Substitutions in a minibinder against a Hymenobacter chemoreceptor zinc-binding domain-containing protein

Target sequence: MNSESDIKQDFETALVKHMLFKSKLRSFLYGTQLAEGPVRDADQCGLGIWIQERWQGPLGSVSEWFELDRVHRQLHAEANKLMDMYQQGFQEQAREGLADLLPLTDRVPRLLQTIQDKLRTPR

Starting binder sequence: QKLSKKERRKELLKIAKKLAKYDDGLPEAMAGNKALADFQQSFNDAVEKFIDAGDRSLVESIQKIIDEIVEAYEKLANQ

Here is the predicted structure of the unmutated complex.
Amino acid sequence: MNSESDIKQDFETALVKHMLFKSKLRSFLYGTQLAEGPVRDADQCGLGIWIQERWQGPLGSVSEWFELDRVHRQLHAEANKLMDMYQQGFQEQAREGLADLLPLTDRVPRLLQTIQDKLRTPR
Amino acid sequence: QKLSKKERRKELLKIAKKLAKYDDGLPEAMAGNKALADFQQSFNDAVEKFIDAGDRSLVESIQKIIDEIVEAYEKLANQ
Repeated sequence: MNSESDIKQDFETALVKHMLFKSKLRSFLYGTQLAEGPVRDADQCGLGIWIQERWQGPLGSVSEWFELDRVHRQLHAEANKLMDMYQQGFQEQAREGLADLLPLTDRVPRLLQTIQDKLRTPR
Repeated sequence: QKLSKKERRKELLKIAKKLAKYDDGLPEAMAGNKALADFQQSFNDAVEKFIDAGDRSLVESIQKIIDEIVEAYEKLANQ
């Protein structure tokens, strides 16, 4: 049985990894040079790696976990489009696209919270 | 010196709270401000190192970067 404290720390780490993705995307779209792979590719993203490591574990029994993976991959697909747009010279349009992405980015923390709550709820 | 598990969790929560605060609607007012973007990237780099190492010196560096970002936002918002 996992302790409640270990579960909380694990999910807090996942949340920070997600927030780093958002922060890196913003920095890129405002002209900062950085490693593009972790922003473009869900499998190189810290949150993506965190999800993959847990695919076979108890998290796989929670329906919101599949939605978390789907939303996360959708975010990287959209981020990739914005980064291409930026590099093609449509920089202001790319930055405007970031604002359109915010509702989708907000689903990740909600899904993480829901999954965490379900893992801690007594059977 | 390395942080305990409990101390590390505490600092992660502080970091998450600060990141969430700066994602709130103010970025439009800060559009095109390179110094803020560079501070944000310094913060990102420090947080990544902290996740890996959990070193107390990284906590201090992160707090200093947060303070600089807050000052910059307040100066720009004071218009």

Every structure and binding outcome described here was predicted by computation, and none was measured.

1. Upon substitution of leucine in place of Ile51, in the binder's second helix, the complex was predicted to form more readily. Isoleucine had only grazed the target's Val16, Lys17 and Leu20, whereas leucine packed against Val16, perhaps because it branches farther from the backbone. In the first helix, the binder's Lys5 gained a backbone hydrogen bond to target Gln9, and its Arg8 gained hydrogen bonds to target Gln9 and Thr13. This mutant replaced the starting design as the reference.

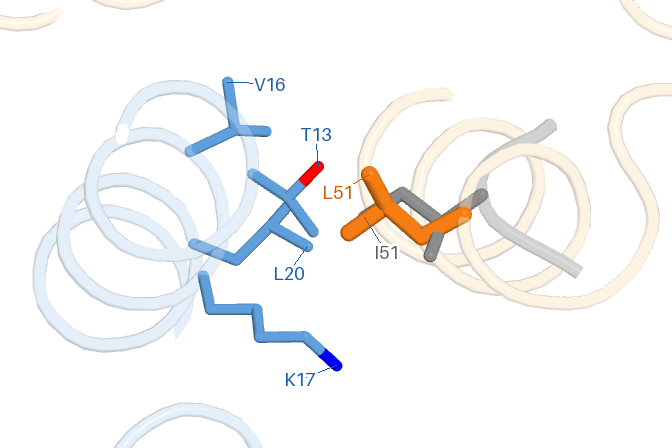
Leucine (orange) in place of Ile51 (gray), with the target's Thr13, Val16, Lys17 and Leu20 in blue. Each close-up shows one of several predicted models, with close polar atoms joined by dashes; the text counts only contacts that most of the models share.

2. With phenylalanine in place of Leu12, in the binder's first helix, binding was expected to be far poorer. Leucine had packed against the target's Thr13 and Val16, but the mutant could not be placed reliably on the target. Both side chains are hydrophobic, so the shape of the ring was the likelier problem. Leu12 was retained.

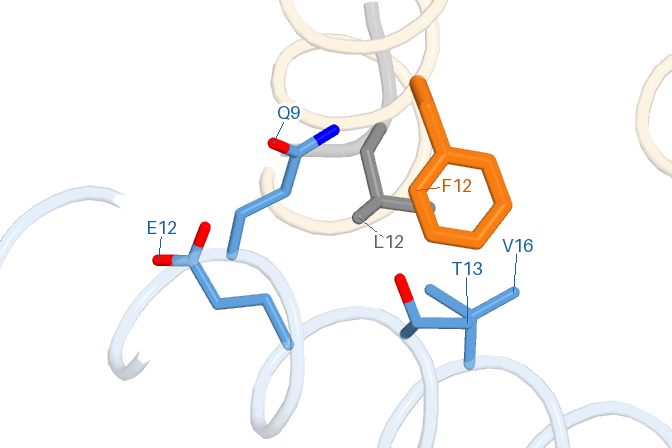
Phenylalanine in place of Leu12, beside target Gln9, Glu12, Thr13 and Val16.

3. The prediction for asparagine in place of the binder's Arg9 was a large loss of binding. This first-helix arginine had lain against the target's Gln9 and Glu12 and formed a salt bridge with the latter. No dependable complex emerged for the mutant, plausibly because asparagine is too short for that packing and has no charge to pair with glutamate. Arg9 stayed.

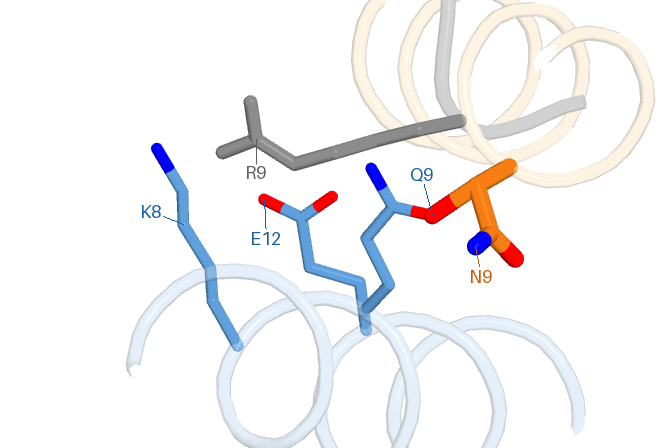
Asparagine in place of Arg9, beside target Lys8, Gln9 and Glu12.

4. The mutant with methionine in place of the binder's Leu12 showed a sharp decrease in predicted affinity. Its position on the target was uncertain, although methionine is hydrophobic and close to leucine in size. Together with the phenylalanine result, this suggested that the target's Thr13 and Val16 suited leucine's compact, branched shape in particular. The reference was unchanged.

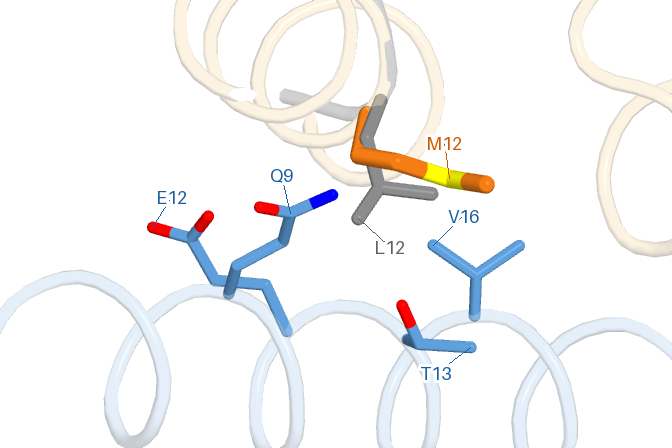
Methionine in place of Leu12, near target Gln9, Glu12, Thr13 and Val16.

5. For modelled binding, glutamate in place of Lys5 together with glutamine in place of Ile15, both in the binder's first helix, was strongly detrimental. Lys5 had formed a salt bridge with target Asp6 and a backbone hydrogen bond to target Gln9, while Ile15 had only brushed target Val16. The mutant had no reliable binding position. Repulsion between glutamate and Asp6 was a reasonable suspect, but the substitutions were not tested separately. Neither was kept.

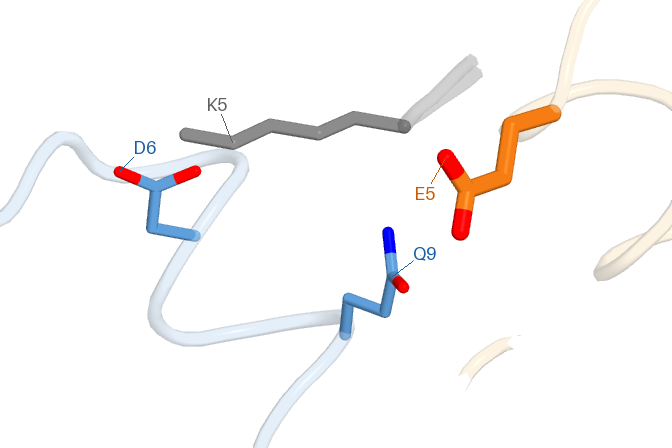
Glutamate in place of Lys5, with the mutant laid onto the earlier design's pose, near target Asp6 and Gln9.

6. Upon substitution of glutamate in place of Asp24, in the binder's first helix, the modelled complex formed more readily. Neither residue touched the target consistently, and the binder's Arg9 lost its packing against target Gln9, so the contacts did not explain the gain. Glutamate generally favors a helix more than aspartate does and may have steadied the binder. This mutant became the reference.

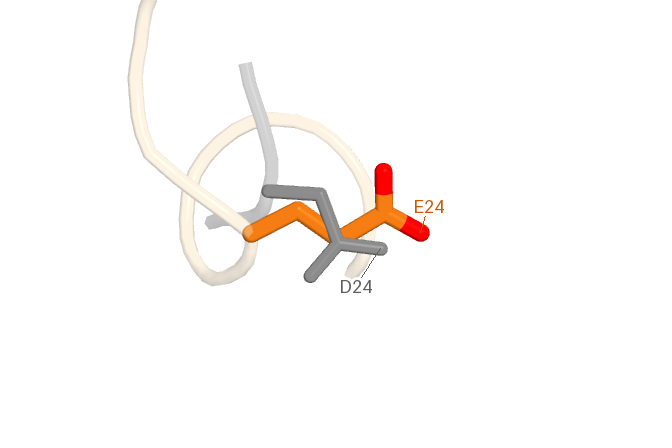
Glutamate in place of Asp24, with no target residue close enough to be drawn.

7. With tyrosine in place of Gln41, in the binder's second helix, binding was expected to be much poorer. Like glutamine, tyrosine packed against Thr32 and Leu34 in a target loop, so the contacts gave no clear reason. A rigid ring may have fitted this loop less well than a slender, flexible chain. The substitution was dropped.

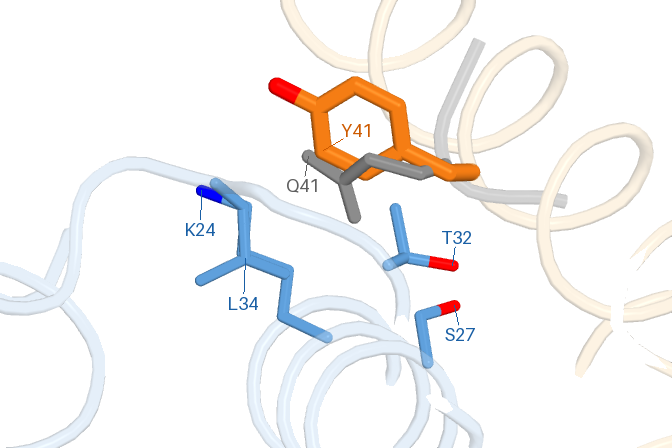
Tyrosine in place of Gln41, beside target Lys24, Ser27, Thr32 and Leu34.

8. The computed result for leucine in place of the binder's Arg8 was a large loss of binding. From the first helix, arginine had made hydrogen bonds to the target's Gln9 and Thr13. A leucine side chain cannot make such bonds, which may be why the mutant found no convincing position on the target. Arg8 was retained.

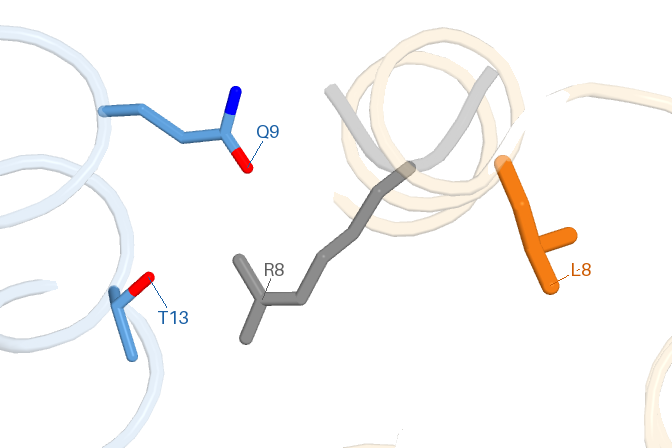
Leucine in place of Arg8, with the mutant laid onto the earlier design's pose, near target Gln9 and Thr13.

9. The mutant with lysine in place of Leu12 and phenylalanine in place of Leu19, both in the binder's first helix, had greatly decreased predicted affinity. Leu12 had packed against target Gln9, Thr13 and Val16, and Leu19 against target Met19, but no trustworthy complex was obtained after the change. Burying a charge against Val16 would probably be costly, although this pair could not show which substitution was responsible. Both leucines stayed.

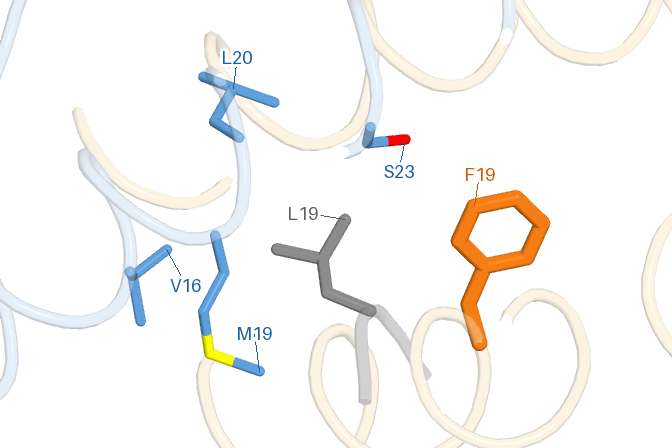
Phenylalanine in place of Leu19, with the mutant laid onto the earlier design's pose, near target Val16, Met19, Leu20 and Ser23.

10. For predicted binding, tyrosine in place of the binder's Val47 was highly detrimental. This second-helix valine had rested against the target's Leu20, and the mutant could not be positioned with confidence. The much larger side chain probably lacked room there. The reference kept Val47.

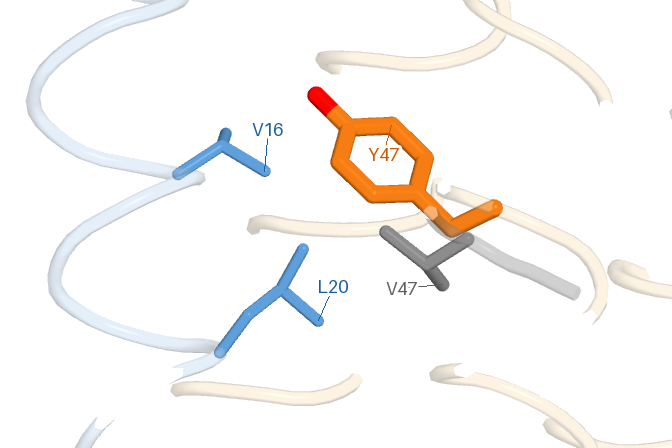
Tyrosine in place of Val47, beside target Val16 and Leu20.

11. Upon substitution of leucine in place of Ala37 and lysine in place of Gln41, both in the binder's second helix, the complex was predicted to form far more readily. Ala37 had made backbone hydrogen bonds to target Ser27 and Thr32, whereas leucine packed against target Tyr30, whose ring offers a good surface for a hydrophobic side chain. Lysine preserved glutamine's packing against target Thr32 and Leu34. The Tyr30 contact was an appealing explanation, but neither substitution was tested alone. Both were carried forward in the new reference.

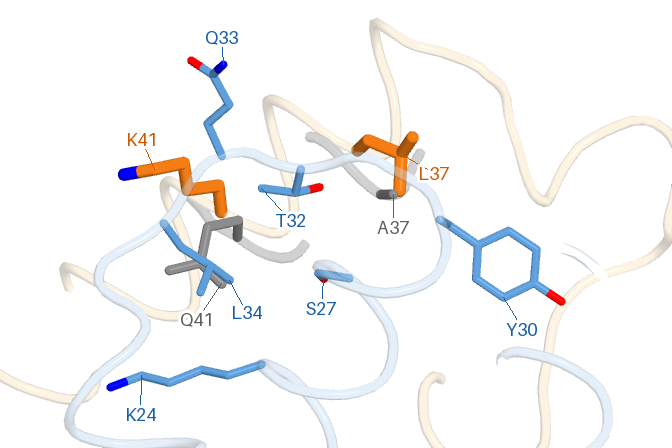
Leucine in place of Ala37 and lysine in place of Gln41, with target Lys24, Ser27, Tyr30, Thr32, Gln33 and Leu34.

12. With aspartate in place of Ala20 in the binder's first helix and glutamine in place of Arg56 in its third, binding was expected to be far poorer. Alanine had scarcely reached target Met19, while aspartate pressed a charged group against this nonpolar residue. Position 56 made no lasting target contact in either form. The binder's Leu13 gained packing on target Glu12 and its Asp23 a salt bridge with target Arg26, but its Lys5 and Arg8 lost contacts with target Gln9, and Arg8 with Thr13. Aspartate was the likelier cause, though it was not isolated. Both substitutions were discarded.

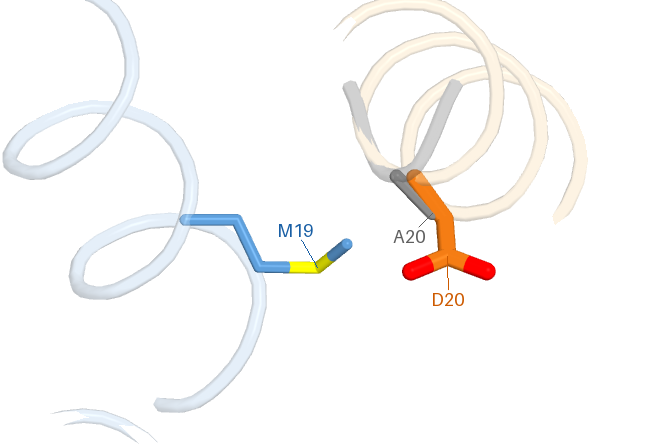
Aspartate in place of Ala20, beside target Met19.

13. The prediction for methionine in place of the binder's Leu12, now made in the current reference, was a large loss of binding. This time a complex could be modelled. Leucine had packed against the target's Gln9, Thr13 and Val16, but methionine kept only Val16, and the hydrogen bonds from the binder's Lys5 and Arg8 disappeared. Leucine thus seemed to help seat the beginning of the first helix, and it was retained.

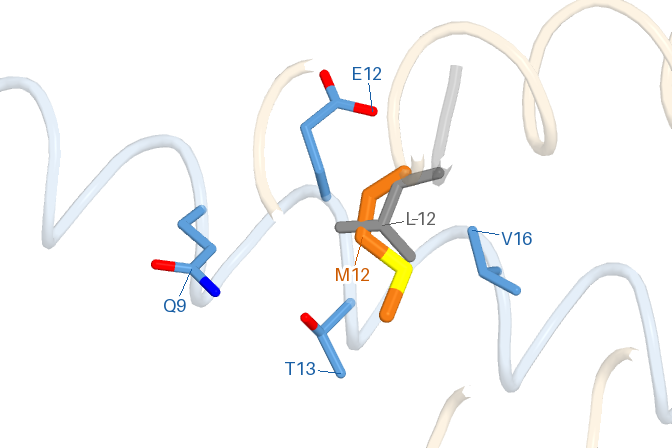
Methionine in place of Leu12, with target Gln9, Glu12, Thr13 and Val16.

14. The mutant with valine in place of the binder's Ala20 showed a steep decrease in computed affinity. Valine packed against target Met19, and the binder's Glu28 gained a hydrogen bond to target Tyr30, but the binder's Lys5 and Arg8 lost their contacts with target Gln9. Since the aspartate mutant had behaved similarly, added bulk here may have displaced the first helix, whether charged or not. Ala20 stayed.

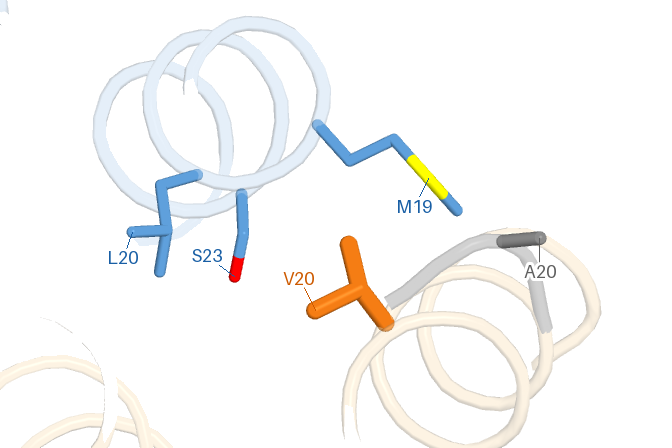
Valine in place of Ala20, with the old binder laid onto the new pose, near target Met19, Leu20 and Ser23.

15. For modelled binding, serine in place of Asp23 in the binder's first helix, combined with arginine in place of Glu48 in its second, was severely detrimental. Asp23 had packed and formed a salt bridge with target Lys22, besides a backbone hydrogen bond to target Arg26; serine merely skimmed target Ser23 and Arg26. Glu48 had packed against target Leu20 and paired with target Lys24; arginine hardly reached Leu20. The binder's Lys5 and Arg8 also lost their hydrogen bonds. Removing acidic partners from this basic patch probably mattered, but the loss could not be divided between the substitutions. Neither was kept.

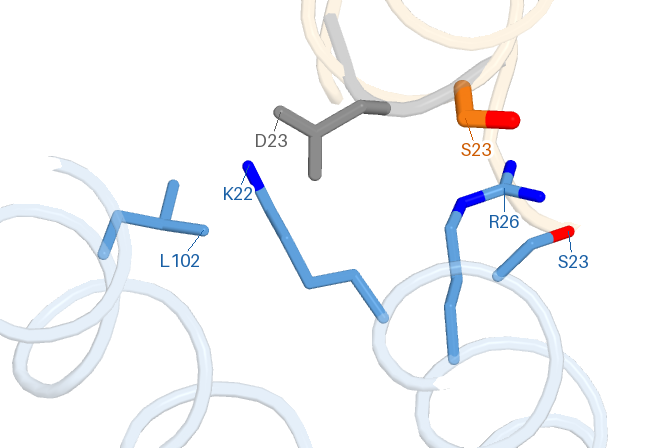
Serine in place of Asp23, near target Lys22, Ser23, Arg26 and Leu102.

16. Upon substitution of isoleucine in place of the binder's Val47, the complex was predicted to form far less readily. Isoleucine still packed against target Leu20, and the binder's Leu13 gained packing on target Glu12, but the hydrogen bonds from its Lys5 and Arg8 were lost. Taken with the tyrosine mutant, this suggested a space so snug that even one extra carbon could shift the binder. Val47 was retained.

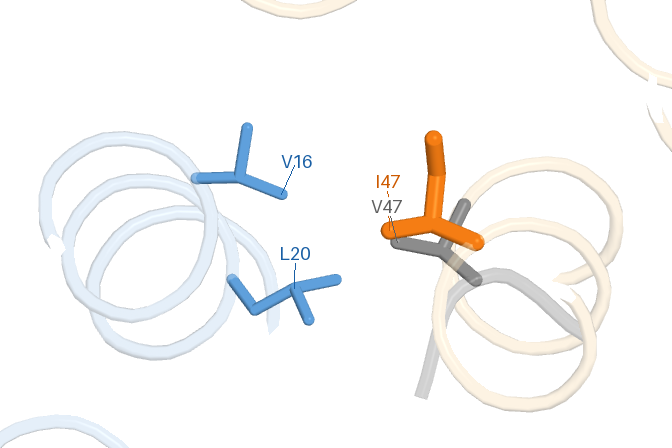
Isoleucine in place of Val47, beside target Val16 and Leu20.

17. With phenylalanine in place of the binder's Leu19 as the only substitution, binding was expected to be poorer. The ring kept leucine's contact with target Met19 and also reached target Leu20 and Ser23, while the binder's Leu13 gained packing on target Glu12. However, the binder's Tyr22 lost its packing on target Ser23 and its hydrogen bond to target Ser27, and its Lys41 parted from target Leu34. The larger residue apparently gained contacts at the expense of others. The reference was unchanged.

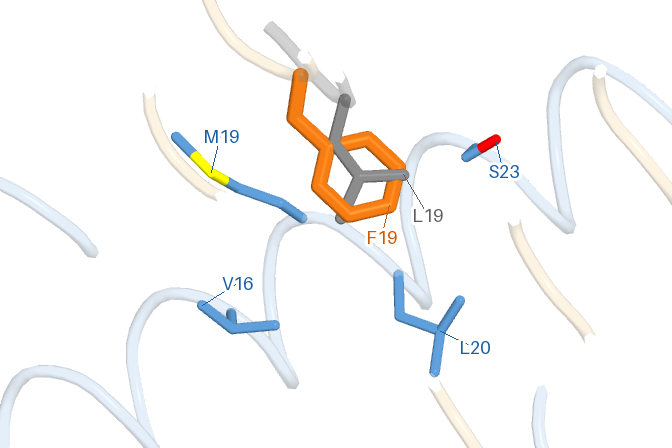
Phenylalanine in place of Leu19, with target Val16, Met19, Leu20 and Ser23.

The best design overall was mutant 11, which carried glutamate in place of Asp24, leucine in place of Ala37, lysine in place of Gln41 and leucine in place of Ile51. It was predicted to bind far better than the starting design, with a confidently modelled interface.

Final binder sequence: QKLSKKERRKELLKIAKKLAKYDEGLPEAMAGNKALLDFQKSFNDAVEKFLDAGDRSLVESIQKIIDEIVEAYEKLANQ

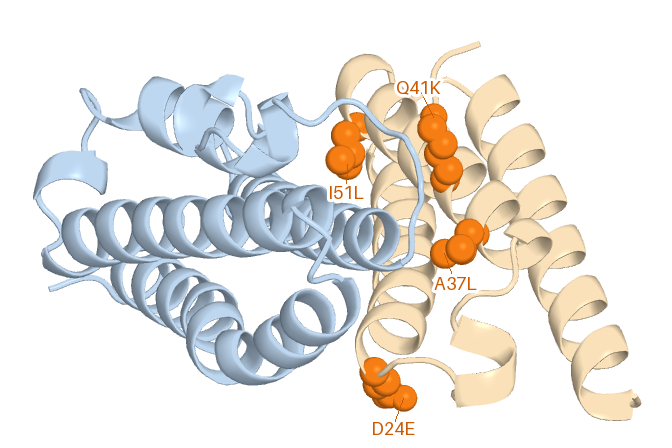
The whole final complex, with the target in pale blue, the binder in pale orange and the side chains that differ from the start as orange spheres.

Against this target, the predictions favored a closely fitted hydrophobic center. The binder's Leu12 and Leu51 covered target Val16, its Leu19 met target Met19, and its Val47 met target Leu20, with a small alanine preferred at binder position 20. At the edge, they favored the binder's Leu37 against target Tyr30 together with a flexible Lys41 along target Thr32 and Leu34, and glutamate at binder position 24, away from direct contact.

Around that center, the predictions favored complementary polar groups. Long, basic side chains at binder positions 5, 8 and 9 served the target's Asp6, Gln9, Thr13 and Glu12. Acidic ones at 23 and 48 paired with target Lys22 and Lys24, although positions 5, 23 and 48 were changed only alongside others. The binder's Tyr22, Gln40 and Asn44 contacted target Ser23 but were never varied. The predictions disfavored removing the charged partners, replacing Leu12, introducing aromatic rings at 19, 41 or 47, and enlarging 20 or 47 even modestly, since a new local contact often came with losses elsewhere.